Shaping a nanobody against an ArnR1-like winged helix protein

The surface this nanobody covers is built mostly from helices, mixing exposed aromatic rings with acidic and amide side chains. It belongs to an ArnR1-like winged helix-turn-helix domain-containing protein from the TACK group of archaea. All structures and binding outcomes here come from computation rather than measurement.

Target sequence: MEPLRSKRTPYEIVWQILDYCRKPRKLTQIIQACNLNTSRAKKYLELLISKEMLSKNEEKYKTTKKGLNYLNLMQEVYQALFS

Starting nanobody: QVQLQESGGGLVQAGGSLRVSCAASGRTSRAFSYAWFRQAPGKEREFLAAMSGLGSTSYGDSVRGRFTISRDYAKNSVDLQLDGLRPEDTAVYYCAASRSPVGYRVPEGYDYWGQGTQVTVSS

Predicted complex (target, then binder):
Amino acid sequence: MEPLRSKRTPYEIVWQILDYCRKPRKLTQIIQACNLNTSRAKKYLELLISKEMLSKNEEKYKTTKKGLNYLNLMQEVYQALFS
Amino acid sequence: QVQLQESGGGLVQAGGSLRVSCAASGRTSRAFSYAWFRQAPGKEREFLAAMSGLGSTSYGDSVRGRFTISRDYAKNSVDLQLDGLRPEDTAVYYCAASRSPVGYRVPEGYDYWGQGTQVTVSS
């Protein structure tokens, strides 16, 4: 299935969320910072929690060590293509 | 250790245009994302536009269709073309950069900030 014409891919959105949540963030902060709506944000957050890349504690989301490792891999891929 | 320097601000009549420029120096990278914000007296800093290190762009609702962000890799600058200016566009315009290649619509997503350039739009 081809993605809709969009400025961001799902991987870019995942990157934004994991990077922004290096510090604990509330849902409303994530929606605003990453330019999402509530429905889309909840879907990504649920996915990332299920993959143990993000954790939720007291209504705040924080990127886990696994999530940080994913960001490092993404950075390495990006640099290999565009360095 | 990245320095951002805005330029191109000034006084312009309503309906006019300006181009503000952000020169980046120091330990910069093609992977950085850049954004423009503005702040009028007594108001919060407002997101205008962002360009990610991945090439995507995003615009604030109030300026969509009037402002255009572009990046000049040769000059290592990020520019914002301001068209159709109105008195309510009067503000200090700030350039910001993040070491993350993804862009954000909030100021706390950015690591480096310029000093700002004043844009004044007369009626």

Numbering runs sequentially along each chain, not by an antibody scheme. Mutations are always in the nanobody, whose binding loops are CDR1, CDR2 and CDR3. Each design is made from, and compared with, the best design so far.

Problem. What does the charge reversal Glu108Arg do in CDR3?

Solution. It is predicted to impair binding. Glu108 hydrogen-bonds to target Tyr20, whereas the mutant cannot be placed reliably. Arginine cannot accept that bond and may be repelled by nearby target Arg25.

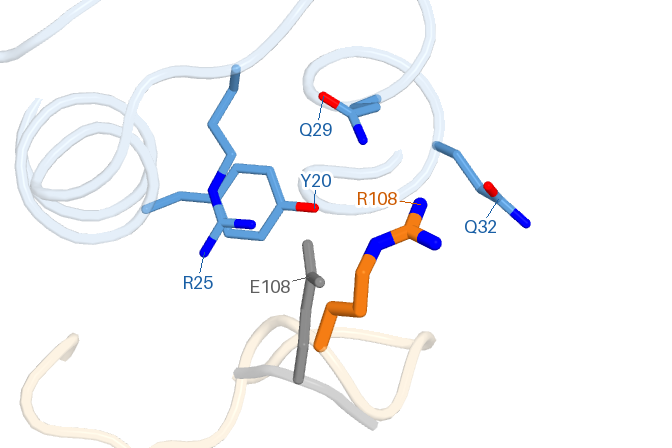
Glu108Arg near target Tyr20 and Arg25, with the old side chain gray, the new one orange and target residues blue. Each close-up shows one of several predicted models, with close polar atoms joined by dashes; only those that persist from model to model count as bonds in the text.

Problem. How does Arg30His in CDR1 fare alongside Ser100Thr in CDR3?

Solution. Predicted binding hardly changes, and neither is kept. Histidine, like arginine, only brushes target Tyr78 and Phe82. Threonine loses serine's hydrogen bond to target Asp19, which suggests that this bond is dispensable.

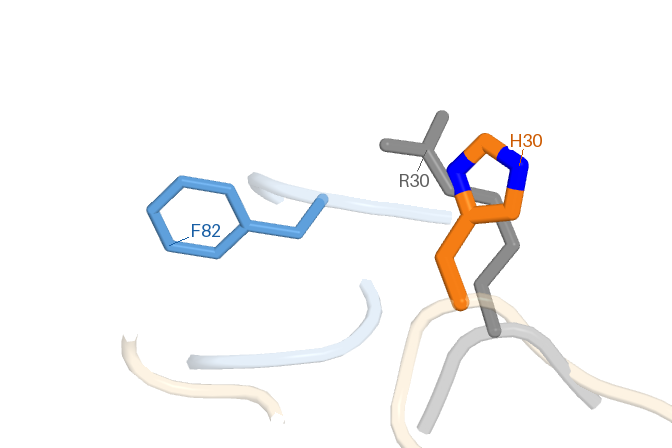
Arg30His beside target Phe82.

Problem. Suppose we combine Ser56Gly in CDR2 with Ser100Asp in CDR3?

Solution. The calculation disfavors the pair, and no dependable complex emerges. The serines donate hydrogen bonds to target Glu12 and Asp19, respectively. Glycine removes one hydroxyl, while aspartate would set acid against acid; either could be responsible.

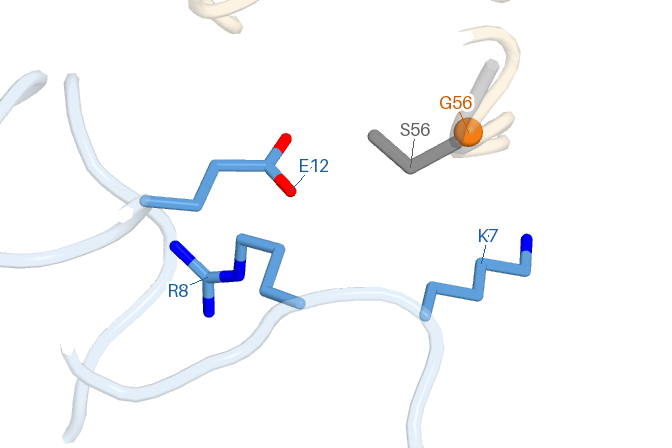
Ser56Gly, overlaid on the earlier design's pose, near target Lys7, Arg8 and Glu12.

Problem. What follows from Thr57Asp in CDR2?

Solution. It is expected neither to help nor to hurt, so threonine stays. Thr57 has no consistent partner, and aspartate merely grazes target Ser6, apparently too peripheral to matter.

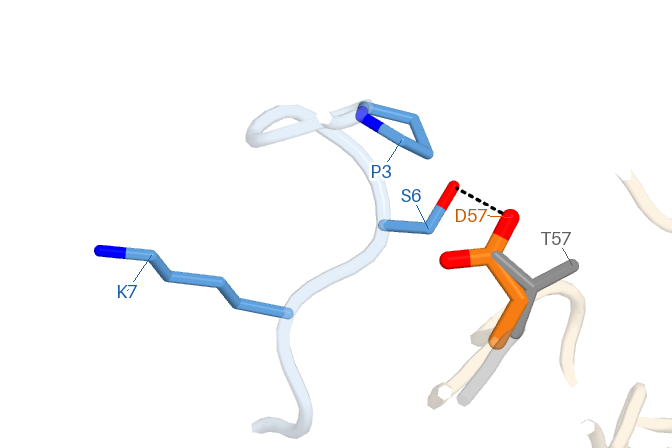
Thr57Asp near target Pro3, Ser6 and Lys7.

Problem. How does CDR3 respond to Gly103Val, Tyr104Asn and Val106Pro?

Solution. Together they are expected to hurt, and the binding geometry becomes uncertain. Originally, Gly103 bonds through its backbone to target Gln16, Tyr104 rests on target Gln16 and Tyr20 while bonding to Asp19, and Val106 sits against target Tyr20, Gln32 and Ala33. Losing the ring or constraining the backbone could disturb all of this.

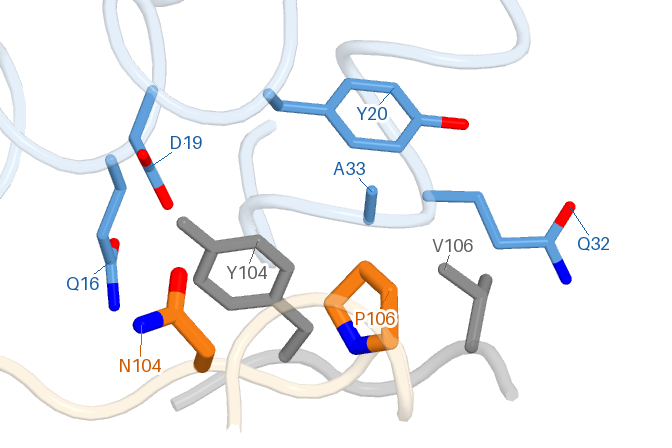
Tyr104Asn and Val106Pro among target Gln16, Asp19, Tyr20, Gln32 and Ala33.

Problem. What happens with Gly53Phe in CDR2?

Solution. It is predicted to improve binding greatly, and becomes the best design so far. Glycine offers a backbone hydrogen bond to target Tyr78; phenylalanine instead packs against both Tyr78 and Phe82, plausibly burying their exposed rings.

The nanobody shifts too. Its Arg30 and Ala31 reach target Gln75, and its Leu54 leaves target Glu12 and Tyr78 for Phe82. Its Ser56 loses the bond to target Glu12, a cost that the new packing seems to outweigh.

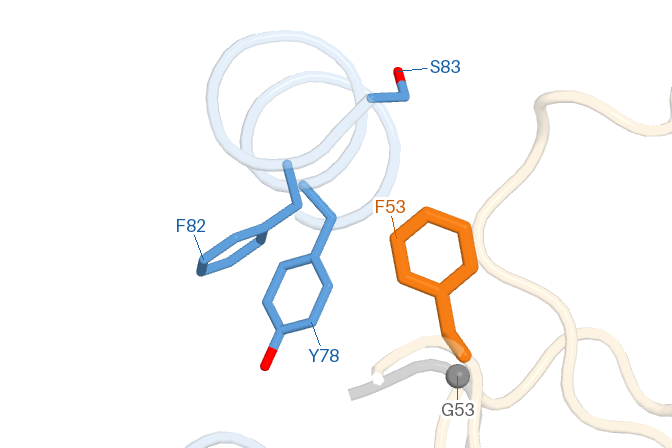
Gly53Phe beside target Tyr78, Phe82 and Ser83.

Problem. What about one mutation per loop: Ser29Arg, Leu54Thr and Pro101Thr?

Solution. This design is disfavored by the calculation. Position 29 stays at the fringe, position 54 trades target Phe82 for Tyr78, and position 101 still lies on target Trp15 and Tyr78. The more polar threonines may suit these rings less well, though their effects cannot be separated.

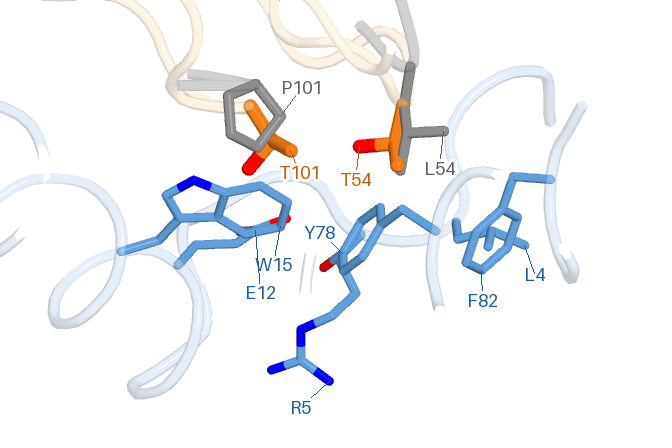
Leu54Thr and Pro101Thr near target Trp15, Tyr78 and Phe82.

Problem. Where do Ala31Ser in CDR1 and Pro101Met and Glu108Val in CDR3 take us?

Solution. They are expected to hurt badly, leaving no trustworthy pose. Ala31 and Pro101 both pack against target Tyr78, the proline also against Trp15, and Glu108 now bonds to the backbone of target Arg25. Valine has no polar side chain to offer, and methionine lacks proline's rigidity, but the cause is unresolved.

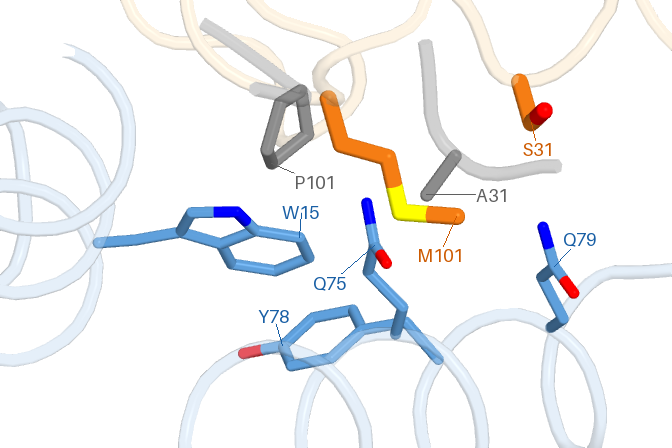
Pro101Met and Ala31Ser near target Trp15, Gln75 and Tyr78.

Problem. What is the effect of Arg30Asn in CDR1 with Ser98Arg and Tyr104Arg in CDR3?

Solution. The calculation strongly disfavors them and finds no convincing placement. Arg30 lies against target Gln75, and Ser98 only skims target Asp19. Tyr104 does more, packing on target Gln16, Tyr20 and Ala33 and bonding to Asp19 and the Gln16 backbone. Arginines near an aspartate sound attractive, but charge probably cannot replace that fit.

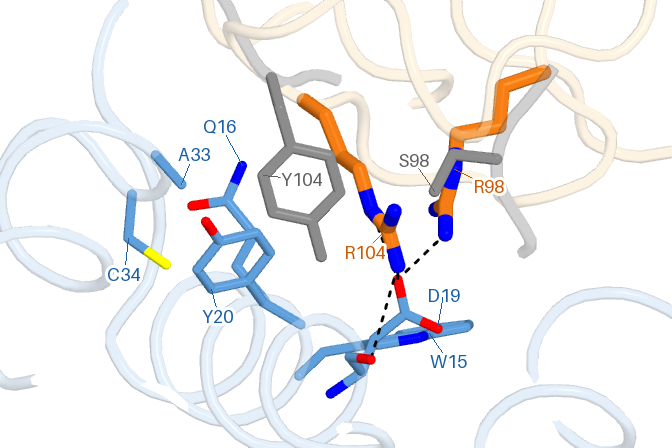
Tyr104Arg and Ser98Arg near target Gln16, Asp19 and Tyr20.

Problem. What does Ala31Leu alone do in CDR1?

Solution. It is predicted to impair binding severely. Leucine packs on target Tyr78 and Gln79, but alanine's backbone bond to target Gln75 disappears. So do Arg30's contact with that glutamine and Val102's backbone bond to target Gln16. In this pose, the extra bulk may push the loops out of register.

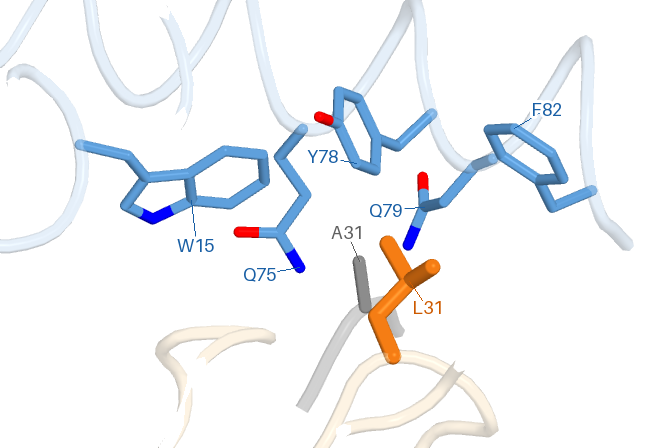
Ala31Leu near target Gln75, Tyr78 and Gln79.

Problem. And Ser100Gly in CDR3?

Solution. Expect it to hurt considerably. Serine rests against target Asp19, which glycine scarcely reaches, and Val102 loses its backbone bond to target Gln16. A new salt bridge from nanobody Asp111 to target Arg22 does not compensate. Since threonine was tolerated earlier, a small side chain may serve to brace the loop.

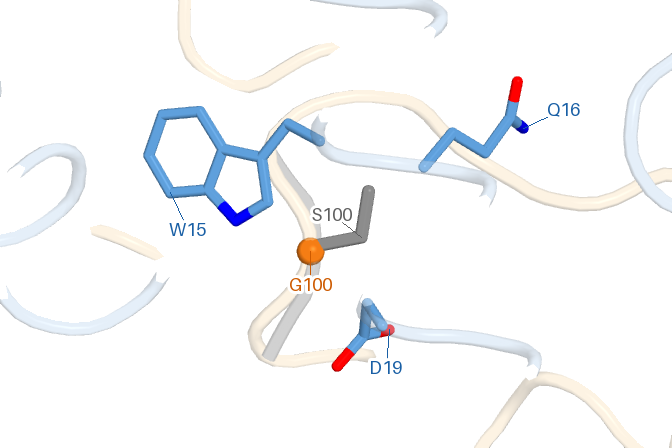
Ser100Gly near target Trp15, Gln16 and Asp19.

Problem. How do Arg30Lys in CDR1 and Tyr104Asn and Val106Leu in CDR3 combine?

Solution. Binding is predicted to be greatly impaired, with no credible arrangement to inspect. Lysine and leucine are conservative replacements for residues touching target Gln75 and target Gln32 and Ala33, respectively. Asparagine abandons the ring lying on target Gln16 and Tyr20, making it the likeliest, though unproven, cause.

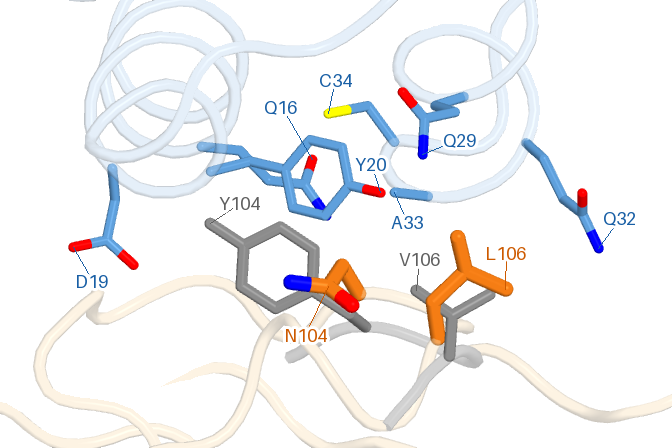
Tyr104Asn and Val106Leu near target Gln16, Tyr20, Gln32 and Ala33.

Problem. What if Ala31Leu comes with Ser58Asp in CDR2 and Gly103Trp in CDR3?

Solution. The calculation favors this trio, and all three are carried forward. Leu31 gives up alanine's bond to target Gln75 but packs on Tyr78, Gln79 and Phe82. Asp58 hydrogen-bonds to target Asn35, where serine had no steady partner. Trp103 keeps the backbone bond to target Gln16 and spreads over Arg8, Cys34 and Asn35.

The pose shifts, bringing nanobody Ser52 and Leu54 to target Glu12. Leucine was harmful alone, so its companions may make room for it or simply outweigh its cost.

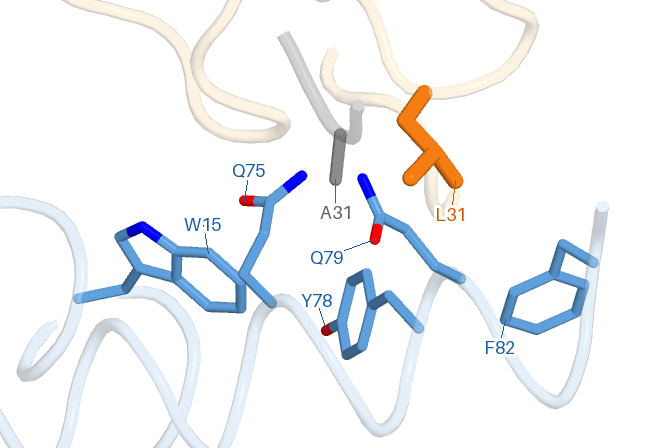
Ala31Leu near target Tyr78, Gln79 and Phe82.

Problem. What does one extra methylene, Asp58Glu, do in CDR2?

Solution. It is expected to hurt. Glutamate still touches and bonds to target Asn35, but nanobody Leu31 loses target Phe82. The local contacts do not explain the result; perhaps the longer chain nudges the nanobody aside.

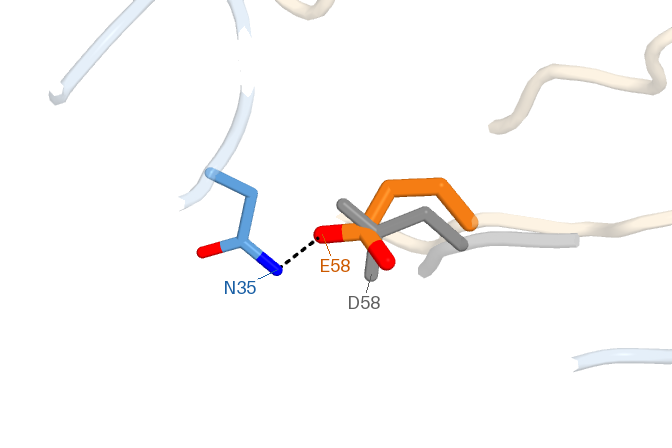
Asp58Glu beside target Asn35.

Problem. How does Arg105Ile fare in CDR3?

Solution. The calculation disfavors it heavily. Arg105 pairs backbone to backbone with target Ala33 and packs on Ala33 and Asn35. Isoleucine only grazes target Gln32 and Ala33, and nanobody Asp58 stops packing on target Asn35. Branching close to the backbone may obstruct the pairing that a long, flexible side chain allows.

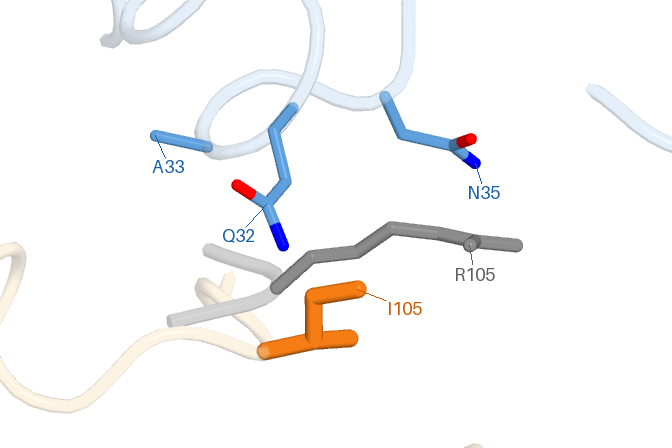
Arg105Ile near target Gln32, Ala33 and Asn35.

Problem. Consider Phe53Leu in CDR2 with Val102Leu and Pro107Ala in CDR3: what results?

Solution. They are predicted to impair binding. Leu53 still meets target Tyr78 and Phe82, Leu102 still meets target Glu12, Trp15 and Gln16, and position 107 stays out of contact. However, nanobody Ser52 and Leu54 lose target Glu12. Keeping the same neighbors apparently does not ensure the same fit.

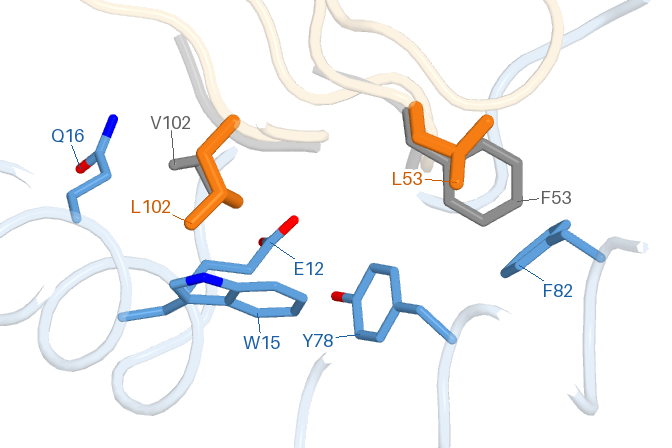
Val102Leu and Phe53Leu near target Glu12, Trp15, Tyr78 and Phe82.

Problem. What comes of Thr28Gly in CDR1 and Gly109Ala in CDR3?

Solution. The pair is expected to help, and both are kept. Neither original residue has a steady contact; Gly28 still has none, and Ala109 just brushes target Tyr20. The effect may come through loop shape: nanobody Ser56 gains a backbone pairing with target Arg5 and packing on Lys7, while Leu54 moves from target Glu12 to Phe82.

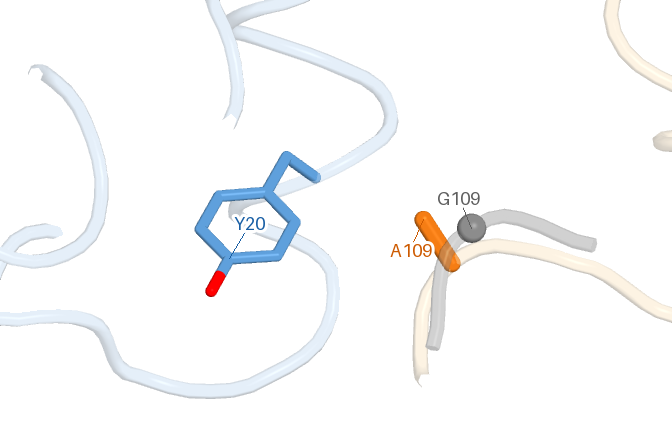
Gly109Ala beside target Tyr20.

Problem. What about Phe53Pro in CDR2 with Tyr104Glu in CDR3?

Solution. A large loss of binding is predicted, and the pose is unresolved. Proline removes the ring against target Tyr78 and Phe82. Glutamate replaces a hydrogen-bond donor to target Asp19 with a like charge. Either could be damaging.

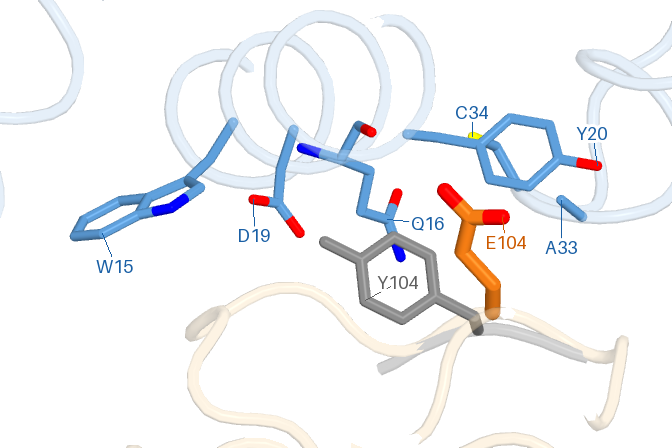
Tyr104Glu, overlaid on the earlier design's pose, near target Gln16, Asp19 and Tyr20.

Problem. What does Ser56Asn change in CDR2?

Solution. The calculation is essentially indifferent, so serine stays. Asparagine retains the bond to target Glu12 and packing on Lys7 and Arg8. It adds target Ser6 but loses the backbone pairing with Arg5, while nanobody Ser52 lets go of target Glu12, seemingly an even trade.

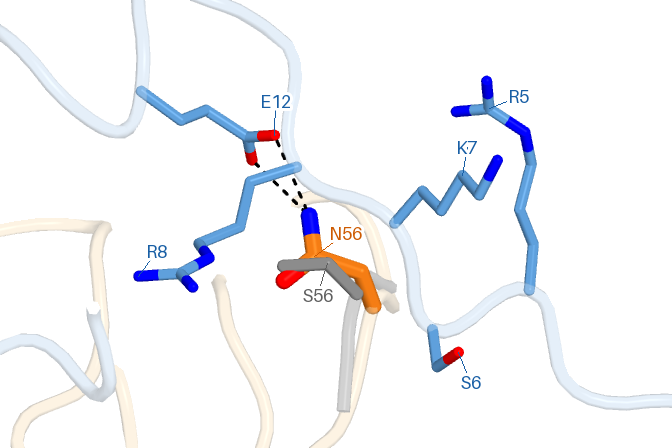
Ser56Asn near target Arg5, Ser6, Lys7, Arg8 and Glu12.

The best design overall carries Thr28Gly, Ala31Leu, Gly53Phe, Ser58Asp, Gly103Trp and Gly109Ala. It is predicted to bind far better than the start, with a confidently modelled interface.

Final nanobody: QVQLQESGGGLVQAGGSLRVSCAASGRGSRLFSYAWFRQAPGKEREFLAAMSFLGSTDYGDSVRGRFTISRDYAKNSVDLQLDGLRPEDTAVYYCAASRSPVWYRVPEAYDYWGQGTQVTVSS

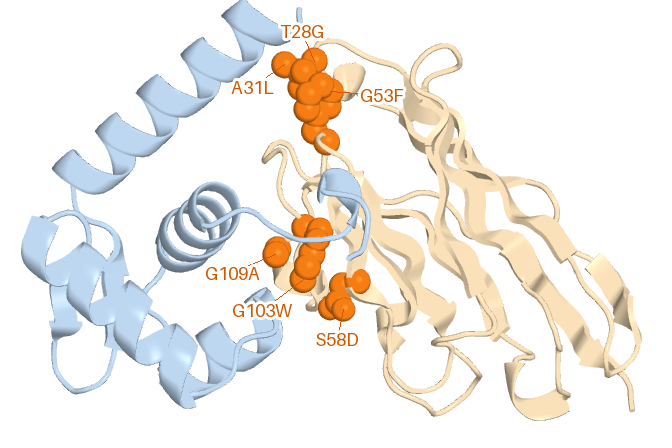
The whole final complex, with the target pale blue, the nanobody pale orange and side chains that differ from the start as orange spheres.

What does this target want? The predictions favor hydrophobic cover for its Trp15, Tyr78 and Phe82, supplied by nanobody Phe53, Leu54, Pro101 and Val102, with the clearest evidence for the ring at 53. They favor small polar residues at nanobody positions 52 and 56 facing target Glu12, and aspartate over glutamate at 58 facing target Asn35. In CDR3, they favor serine at 100, Trp103 against target Arg8 and Asn35, Tyr104 bonding to target Asp19, Arg105 paired with target Ala33, and Val106 and Glu108 beside target Tyr20. Support for several of these comes only from combined mutations.

The predictions discourage glycine at 100, isoleucine at 105, arginine at 108, and Leu31 without its accompanying mutations. Every design that replaces Tyr104 is also disfavored, although none changes it alone.